# Side-chain substitutions in a minibinder against a putative bacterial DNase

The target, a putative bacterial DNase, had the sequence: MPDQTQQFSFKVLTINIQKGFTAFNRRFILPELRDAVRTVSADIVCLQEVMGAHEVHPLHVENWPDTSHYEFLADTMWSDFAYGRNAVYPEGHHGNAVLSRYPIEHYENRDVSVDGAEKRGVLYCRIVPPMTGKAIHVMCVHLGLREAHRQAQLAMG

The starting design, a 92-residue minibinder, had the sequence: EEDEEEEELEDKNVLVVSFSEELLEKIQKKGGNPDDLLILVIPEDEEDEDGKPEVRFRIYLIPRLSLDEIEKLLKDDEFEEEDSIVFKDDED

This is the structural model for those sequences.
Amino acid sequence: MPDQTQQFSFKVLTINIQKGFTAFNRRFILPELRDAVRTVSADIVCLQEVMGAHEVHPLHVENWPDTSHYEFLADTMWSDFAYGRNAVYPEGHHGNAVLSRYPIEHYENRDVSVDGAEKRGVLYCRIVPPMTGKAIHVMCVHLGLREAHRQAQLAMG
Amino acid sequence: EEDEEEEELEDKNVLVVSFSEELLEKIQKKGGNPDDLLILVIPEDEEDEDGKPEVRFRIYLIPRLSLDEIEKLLKDDEFEEEDSIVFKDDED
């Protein structure tokens, strides 16, 4: 019986995590964000401003996960992920991530900075759904390094 | 309280790509190849309801530019919406 050679479709979600905090009152809402992401049920999720590590917040913030934030968000729903570290500071780092229900065969974080301007990066992923064997190319552009530091500092206090 | 921020996530941040005859027609109009597509997620400057600046990420389907070409457009800050395929909006 023919299976699904007819039509293939996929859903992409992008979401700015803002390190798990609301902009003004700095409430930590990463668990709520995970629930929202799960509800959308996209095949590919592009995350911005997502924490890879932070040495201080786990000491003070209730419900800070034991893992990176992109791993916490991936949970058991997205079997593969890629992380592009874009901002590094003494207590940690954050960047972009891609969560995928399909294998990520290759990823890299590319530098597209302009001389004399803020550093700018792109997280590139080559994703191949097994049912088609054809690549989906994803490029997720991050915020500039200095701008991301300012936003992170303002959001965290 | 929490509803306000979660509601903004759903409507503007999702793209569904279906390989239909409609999509193939749009790709051909852009001079593209259905086997040479990419998803670009980029920040755009916008204003919130109070008129204050904010940055939001948008998803584009790019039908005809190579990865190197897109990278160059990003470096030069020259990416334009007409470089992409528009779904759902107003195209007839």
């Amino acid at each position: 019986m023919p299976d699904q050679t007819q039509q293939f479709s996929f859903k992409v979600l992008t979401i700015n995590i803002q390190k798990g905090f609301t902009a003004f009152n700095r409430r930590f809402i990463l668990p709520e964000l995970r629930d929202a992401v799960r509800t959308v049920s996209a095949d590919i999720v592009c995350l911005q401003e997502v924490m890879g590590a932070h040495e201080v917040h786990p000491l003070h913030v209730e419900n800070w996960p034991d893992t990176s934030h992109y791993e916490f968000l991936a949970d058991t729903m997205w079997s593969d992920f890629a992380y592009g570290r874009n901002a590094v500071y003494p207590e940690g780092h954050h960047g972009n991530a891609v969560l995928s229900r399909y294998p990520i065969e290759h990823y890299e974080n590319r530098d597209v900075s302009v001389d004399g301007a803020e550093k700018r990066g792109v997280l590139y992923c080559r994703i191949v759904p097994p049912m088609t064997g054809k690549a989906i190319h994803v490029m997720c552009v991050h915020l500039g390094l200095r701008e991301a530091h300012r936003q992170a500092q303002l959001a965290m206090g | 309280e929490e509803d306000e921020e979660e509601e903004e996530l759903e409507d503007k941040n999702v793209l569904v790509v279906s390989f239909s005859e409609e999509l193939l027609e749009k790709i051909q109009k852009k001079g593209g190849n259905p086997d040479d597509l990419l998803i670009l997620v980029i920040p755009e400057d916008e204003e919130d309801e109070d008129g204050k600046p904010e940055v939001r990420f948008r998803i584009y389907l790019i039908p005809r530019l190579s990865l190197d070409e897109i990278e160059k457009l990003l470096k030069d800050d020259e990416f334009e919406e007409e470089d992409s395929i528009v779904f759902k909006d107003d195209e007839d």

The site centered on two target strands. Binder residues N13 to F19 formed backbone hydrogen bonds along target F8 to T14, while I39 and V41 of the binder's second strand paired with target H137 to V141. The binder's third helix covered target Y124, M139 and V141 and formed salt bridges with target R110. All structures and binding effects described here were calculated, and would need to be verified by experiment. Each trial was compared with the parent sequence, meaning the best design up to that point.

## 1. L37Q

Computed binding went down sharply with L37Q. The leucine, in the binder's second strand, had only grazed target H137, yet the glutamine variant could not be placed reliably on the target. So slight a contact did not explain the loss, and the leucine may instead have supported the binder's own fold.

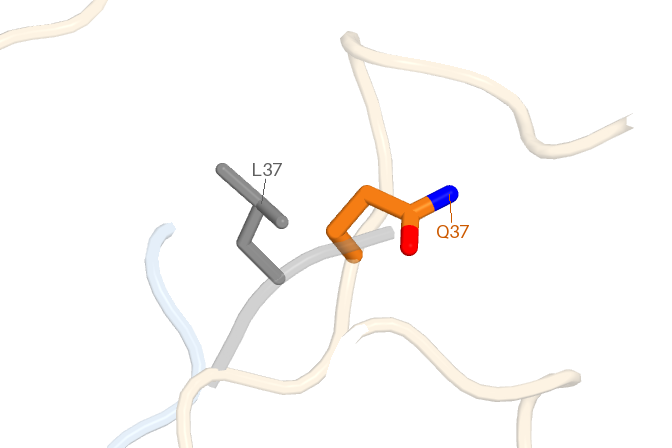
L37Q is shown with the old side chain in gray and the new in orange; target residues, blue in other close-ups, are too distant to be drawn. Only one of the repeated predictions is pictured each time, with dashes for its possible hydrogen bonds; the discussion ignores those that don't recur across predictions.

## 2. E5L and I42V

Together, E5L and I42V were disfavored by the calculation. In the first helix, L5 gained a nonpolar contact with target A36. In the second strand, I42 had rested against target V141, whereas the shorter valine only brushed target L143. Lost strand packing may have outweighed the new contact, although the substitutions were not separated.

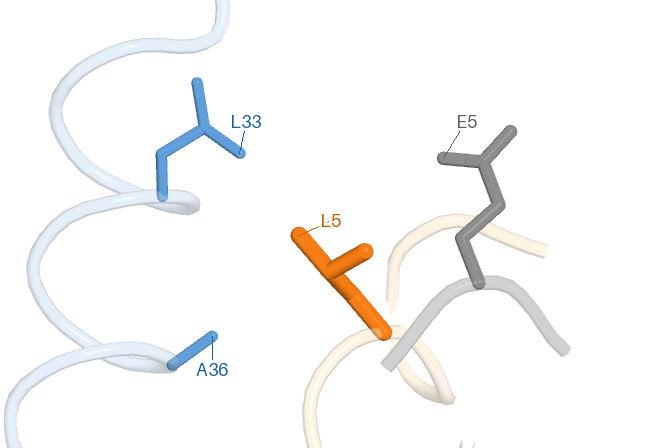
E5L is shown near target L33 and A36, with the old binder laid onto the new pose.

## 3. E5L and L67R

Combining E5L with L67R was predicted to be strongly deleterious. The binder shifted, and its L5 met target L33 and A36. In the third helix, L67 had covered target Y124 and M139, but arginine found no lasting partner. A positive charge probably suited this nonpolar patch poorly, particularly near target R110.

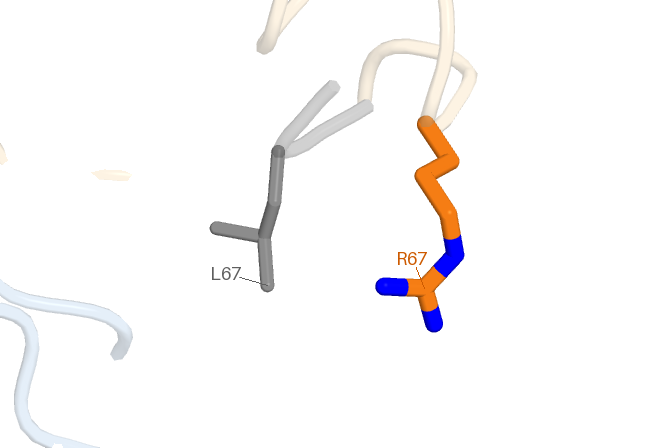
L67R is shown with the old binder laid onto the new pose and no target residue close enough to draw.

## 4. L67I

Computed binding went up with L67I, and this variant became the parent sequence. Isoleucine retained the contacts with target Y124 and M139 and also reached target E108 and R110. Its different branching apparently fitted the patch better while preserving nonpolar character. The gain came despite losses elsewhere, including the salt bridge between binder E71 and target R110.

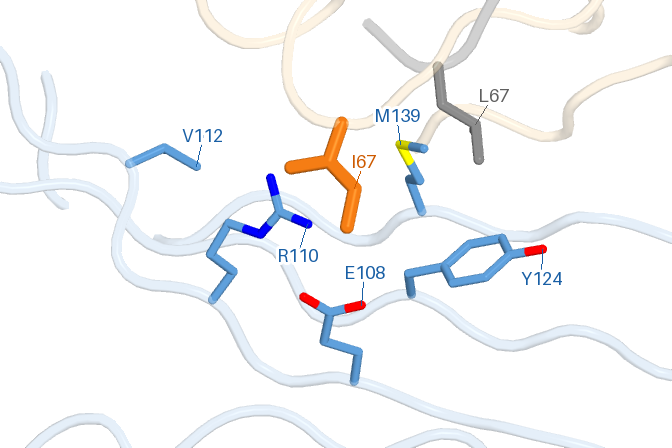
L67I is shown among target E108, R110, V112, Y124 and M139, with the old binder laid onto the new pose.

## 5. D11K and K12I

The calculation strongly disfavored D11K with K12I. Neither loop residue had touched the target consistently, but the variant had no dependable binding position. The contacts offered no explanation. Reversing one charge and removing another may have disturbed the loop leading into the binder's first strand.

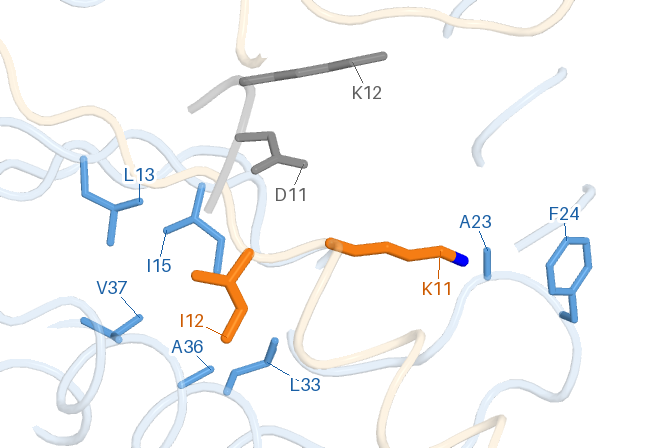
D11K and K12I are laid onto the earlier pose, near target L13, I15, A23, F24, L33, A36 and V37.

## 6. L15F and E71I

With L15F and E71I, computed binding fell steeply. In the parent sequence, first-strand L15 shared a backbone hydrogen bond with target V12, and third-helix E71 lay against target V112. The variant's placement was uncertain. The bulky ring may have hindered strand pairing, or isoleucine may have unsettled the helix.

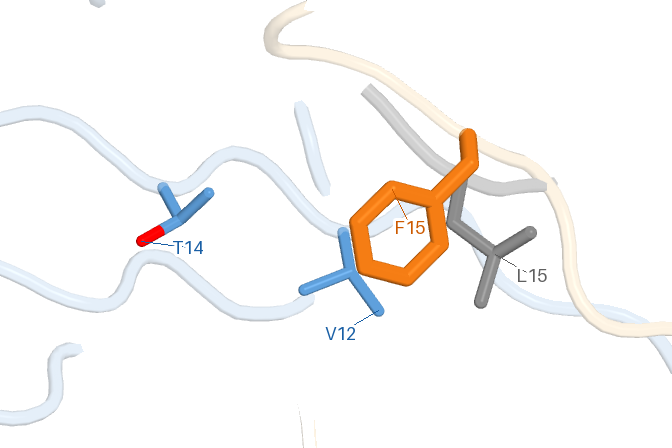
L15F is shown beside target V12 and T14.

## 7. K12I

K12I alone was predicted to be highly deleterious. Although the lysine had no persistent target partner, replacing it again left the complex poorly defined. This substitution was therefore sufficient for a loss like that in trial 5, perhaps because a hydrophobic side chain changed the loop's preferred shape. The effect of D11K remained unknown.

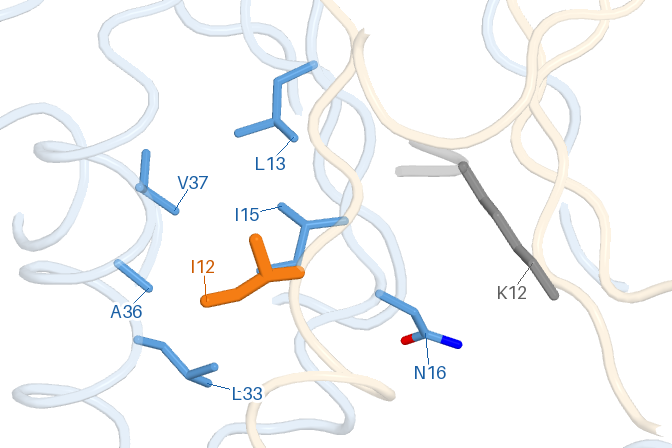
K12I is laid onto the earlier pose, near target L13, I15, N16, L33, A36 and V37.

## 8. E8N

E8N lowered computed binding by a large margin. Neither side chain engaged the target steadily from this first-helix position, yet the binder moved. Its L38 and I39 lost contact with target V138 and V12, respectively, while its F19 met target F8 and F10. The effect was presumably indirect, possibly reflecting asparagine's weaker tendency to form a helix.

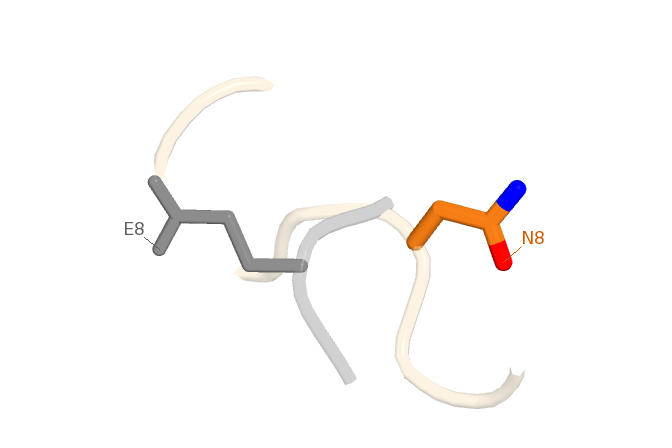
E8N is shown with no target residue near enough to appear.

## 9. F19W and D35A

The loop substitutions F19W and D35A were heavily disfavored by the calculation. Tryptophan kept the backbone hydrogen bond to target F8 and added packing against target F8 and K134. Alanine, however, could not maintain the salt bridge from binder D35 to target K134. Losing this charge pair was a plausible cause, though the larger ring could also have contributed.

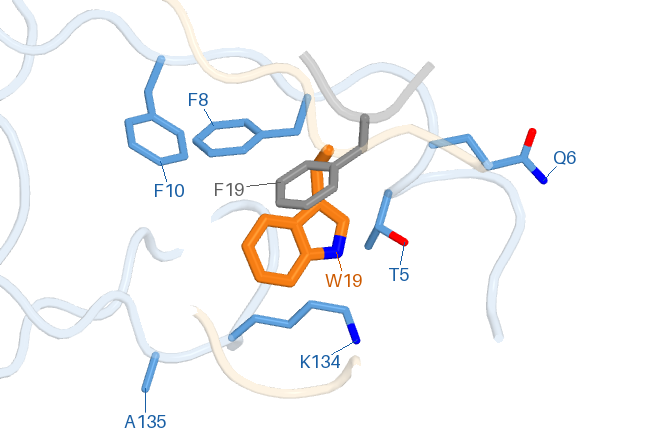
F19W is shown with target T5, Q6, F8, F10, K134 and A135.

## 10. L37M

Computed binding dropped markedly with L37M. Methionine, like leucine, only skimmed target H137, but the binder was displaced and its I39 lost contact with target V12 and V138. Since both glutamine and methionine fared badly, position 37 seemed to need leucine's branched shape, with hydrophobicity alone being insufficient.

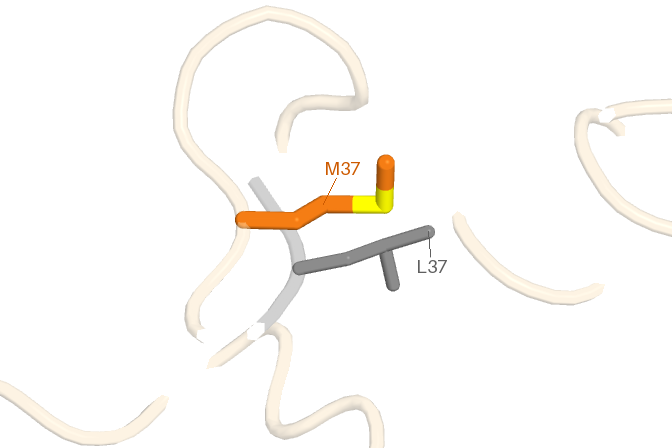
L37M is shown with no target residue within drawing distance.

## 11. S18G

S18G was predicted to be strongly deleterious. Both residues made only glancing contact with target F8 and S9, and the few changes elsewhere did not account for the size of the effect. Glycine's flexibility may have destabilized the binder's first strand between V17 and F19, which both hydrogen-bonded to the target backbone.

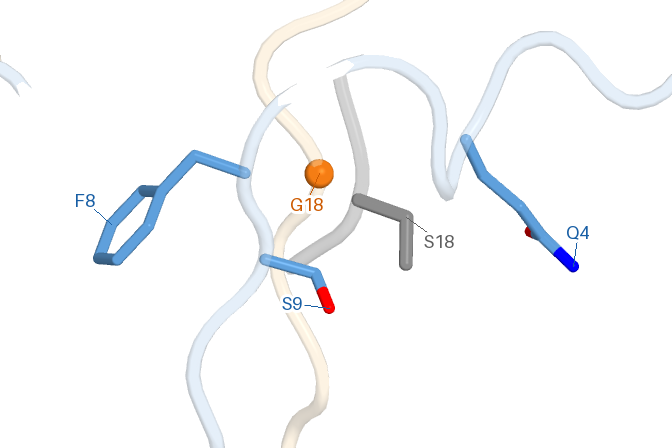
S18G is shown beside target Q4, F8 and S9.

## 12. F57Q and D68E

Computed binding went down when F57Q was paired with D68E. In the third strand, F57 had contacted target Q48 and L143. Glutamine lost the latter contact, but reached target T14 and hydrogen-bonded to the backbone of target V141. In the third helix, the longer E68 lost the aspartate's salt bridge to target R110, although binder E71 regained one. The new polar interactions apparently did not compensate.

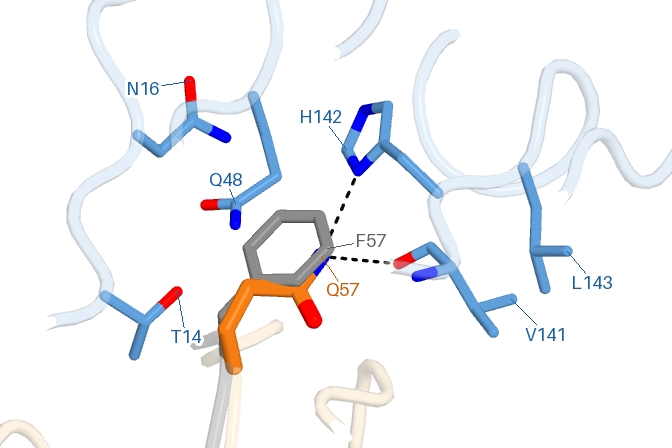
F57Q is shown among target T14, N16, Q48, V141, H142 and L143.

## 13. V16T and I70V

V16T with I70V was favored by the calculation, and both entered the parent sequence. In the first strand, V16 had leaned against target K11, whereas threonine touched target F10 and K11 only lightly. In the third helix, the smaller V70 preserved the contact with target M139. Both substitutions retained β-branching, but the contacts did not explain the gain, and neither could be credited alone.

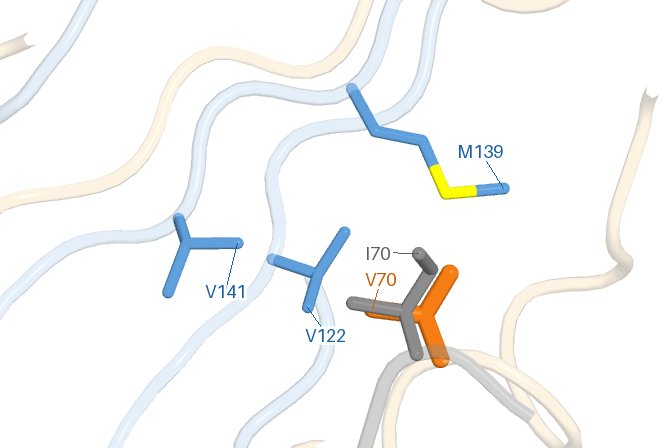
I70V is shown with target V122, M139 and V141.

## 14. E8N and D45E

A large fall in computed binding followed E8N with D45E. Binder position 8 still had no regular partner, and second-strand position 45 lost its contact with target L154. As in trial 8, the binder shifted, separating its L38 and I39 from target V138 and V12. E8N alone had done this in an earlier parent sequence, so the role of D45E was unresolved.

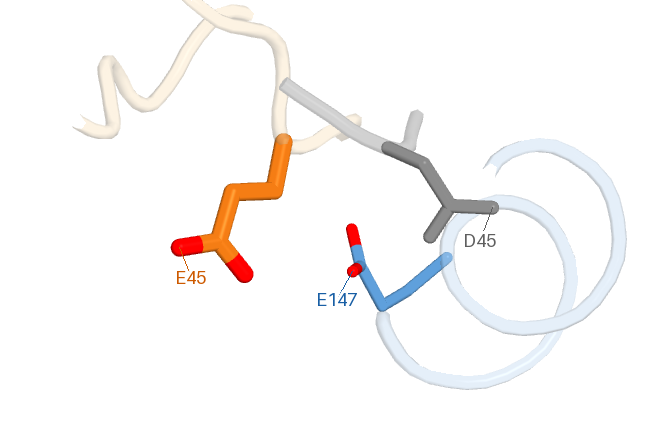
D45E is shown near target E147, with the old binder laid onto the new pose.

## 15. E10P and V14G

The calculation strongly disfavored E10P with V14G. Proline brought a previously unengaged loop position against target I15, L33 and A36, while glycine gave up the valine's contact with target K11. The first strand slipped by two residues: binder L15 paired with target T14 instead of V12, and binder V17 with target V12 instead of F10. This change of register probably cost more than the proline contacts supplied.

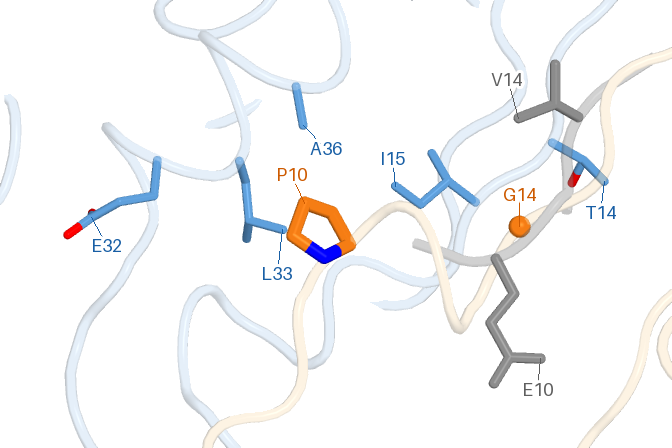
E10P and V14G are shown with target T14, I15, E32, L33 and A36, with the old binder laid onto the new pose.

## 16. D35E and P53I

D35E and P53I were together predicted to be deleterious. Glutamate preserved the loop's packing and salt bridge with target K134. In the third strand, isoleucine lost the proline's faint contact with target Q151. Elsewhere, binder I67 parted from target E108 and R110, which may have contributed, although neither substitution could be singled out.

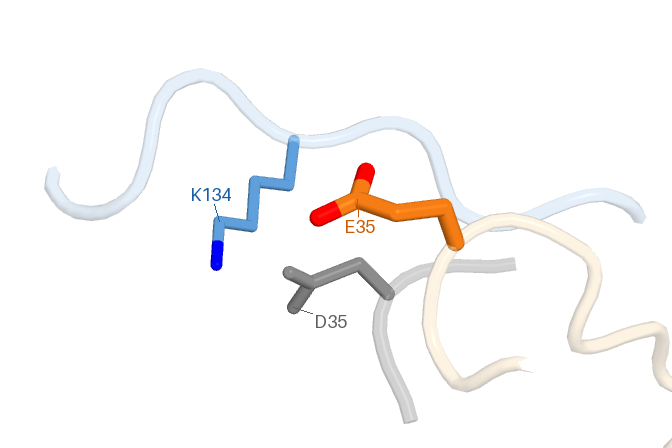
D35E is shown beside target K134.

## The resulting design and the preferences of the site

The best design came from trial 13 and carried V16T, L67I and I70V. Its computed binding was far better than that of the starting design, and its interface was predicted with confidence.

Its sequence was: EEDEEEEELEDKNVLTVSFSEELLEKIQKKGGNPDDLLILVIPEDEEDEDGKPEVRFRIYLIPRLSIDEVEKLLKDDEFEEEDSIVFKDDED

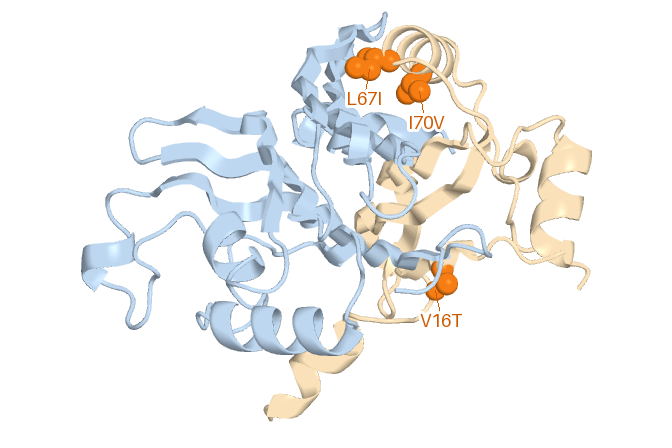
The final complex is shown with the target in pale blue, the binder in pale orange and the substituted side chains as orange spheres.

The predictions favored a binder that held its strands in register, with N13, L15 and V17 pairing with target T14, V12 and F10, and I39 and V41 pairing along target H137 to V141. Nonpolar side chains at binder positions 38, 39, 41 to 43, 57 and 59 covered the surrounding surface. In the third helix, isoleucine was preferred at position 67 over target Y124 and M139, and valine sufficed at 70 when accompanied by T16. The favored designs also kept aspartates at 35 and 68, opposite target K134 and R110.

Variants that placed a charge at binder position 67, shortened I42, made position 57 polar or removed the charge at 35 were disfavored, although each carried a second substitution. The clearest changes to avoid were E8N, K12I, S18G, L37Q and L37M. Each was strongly disfavored on its own at a position with little or no target contact, suggesting that the predicted interface also depended on residues that shaped the binder itself.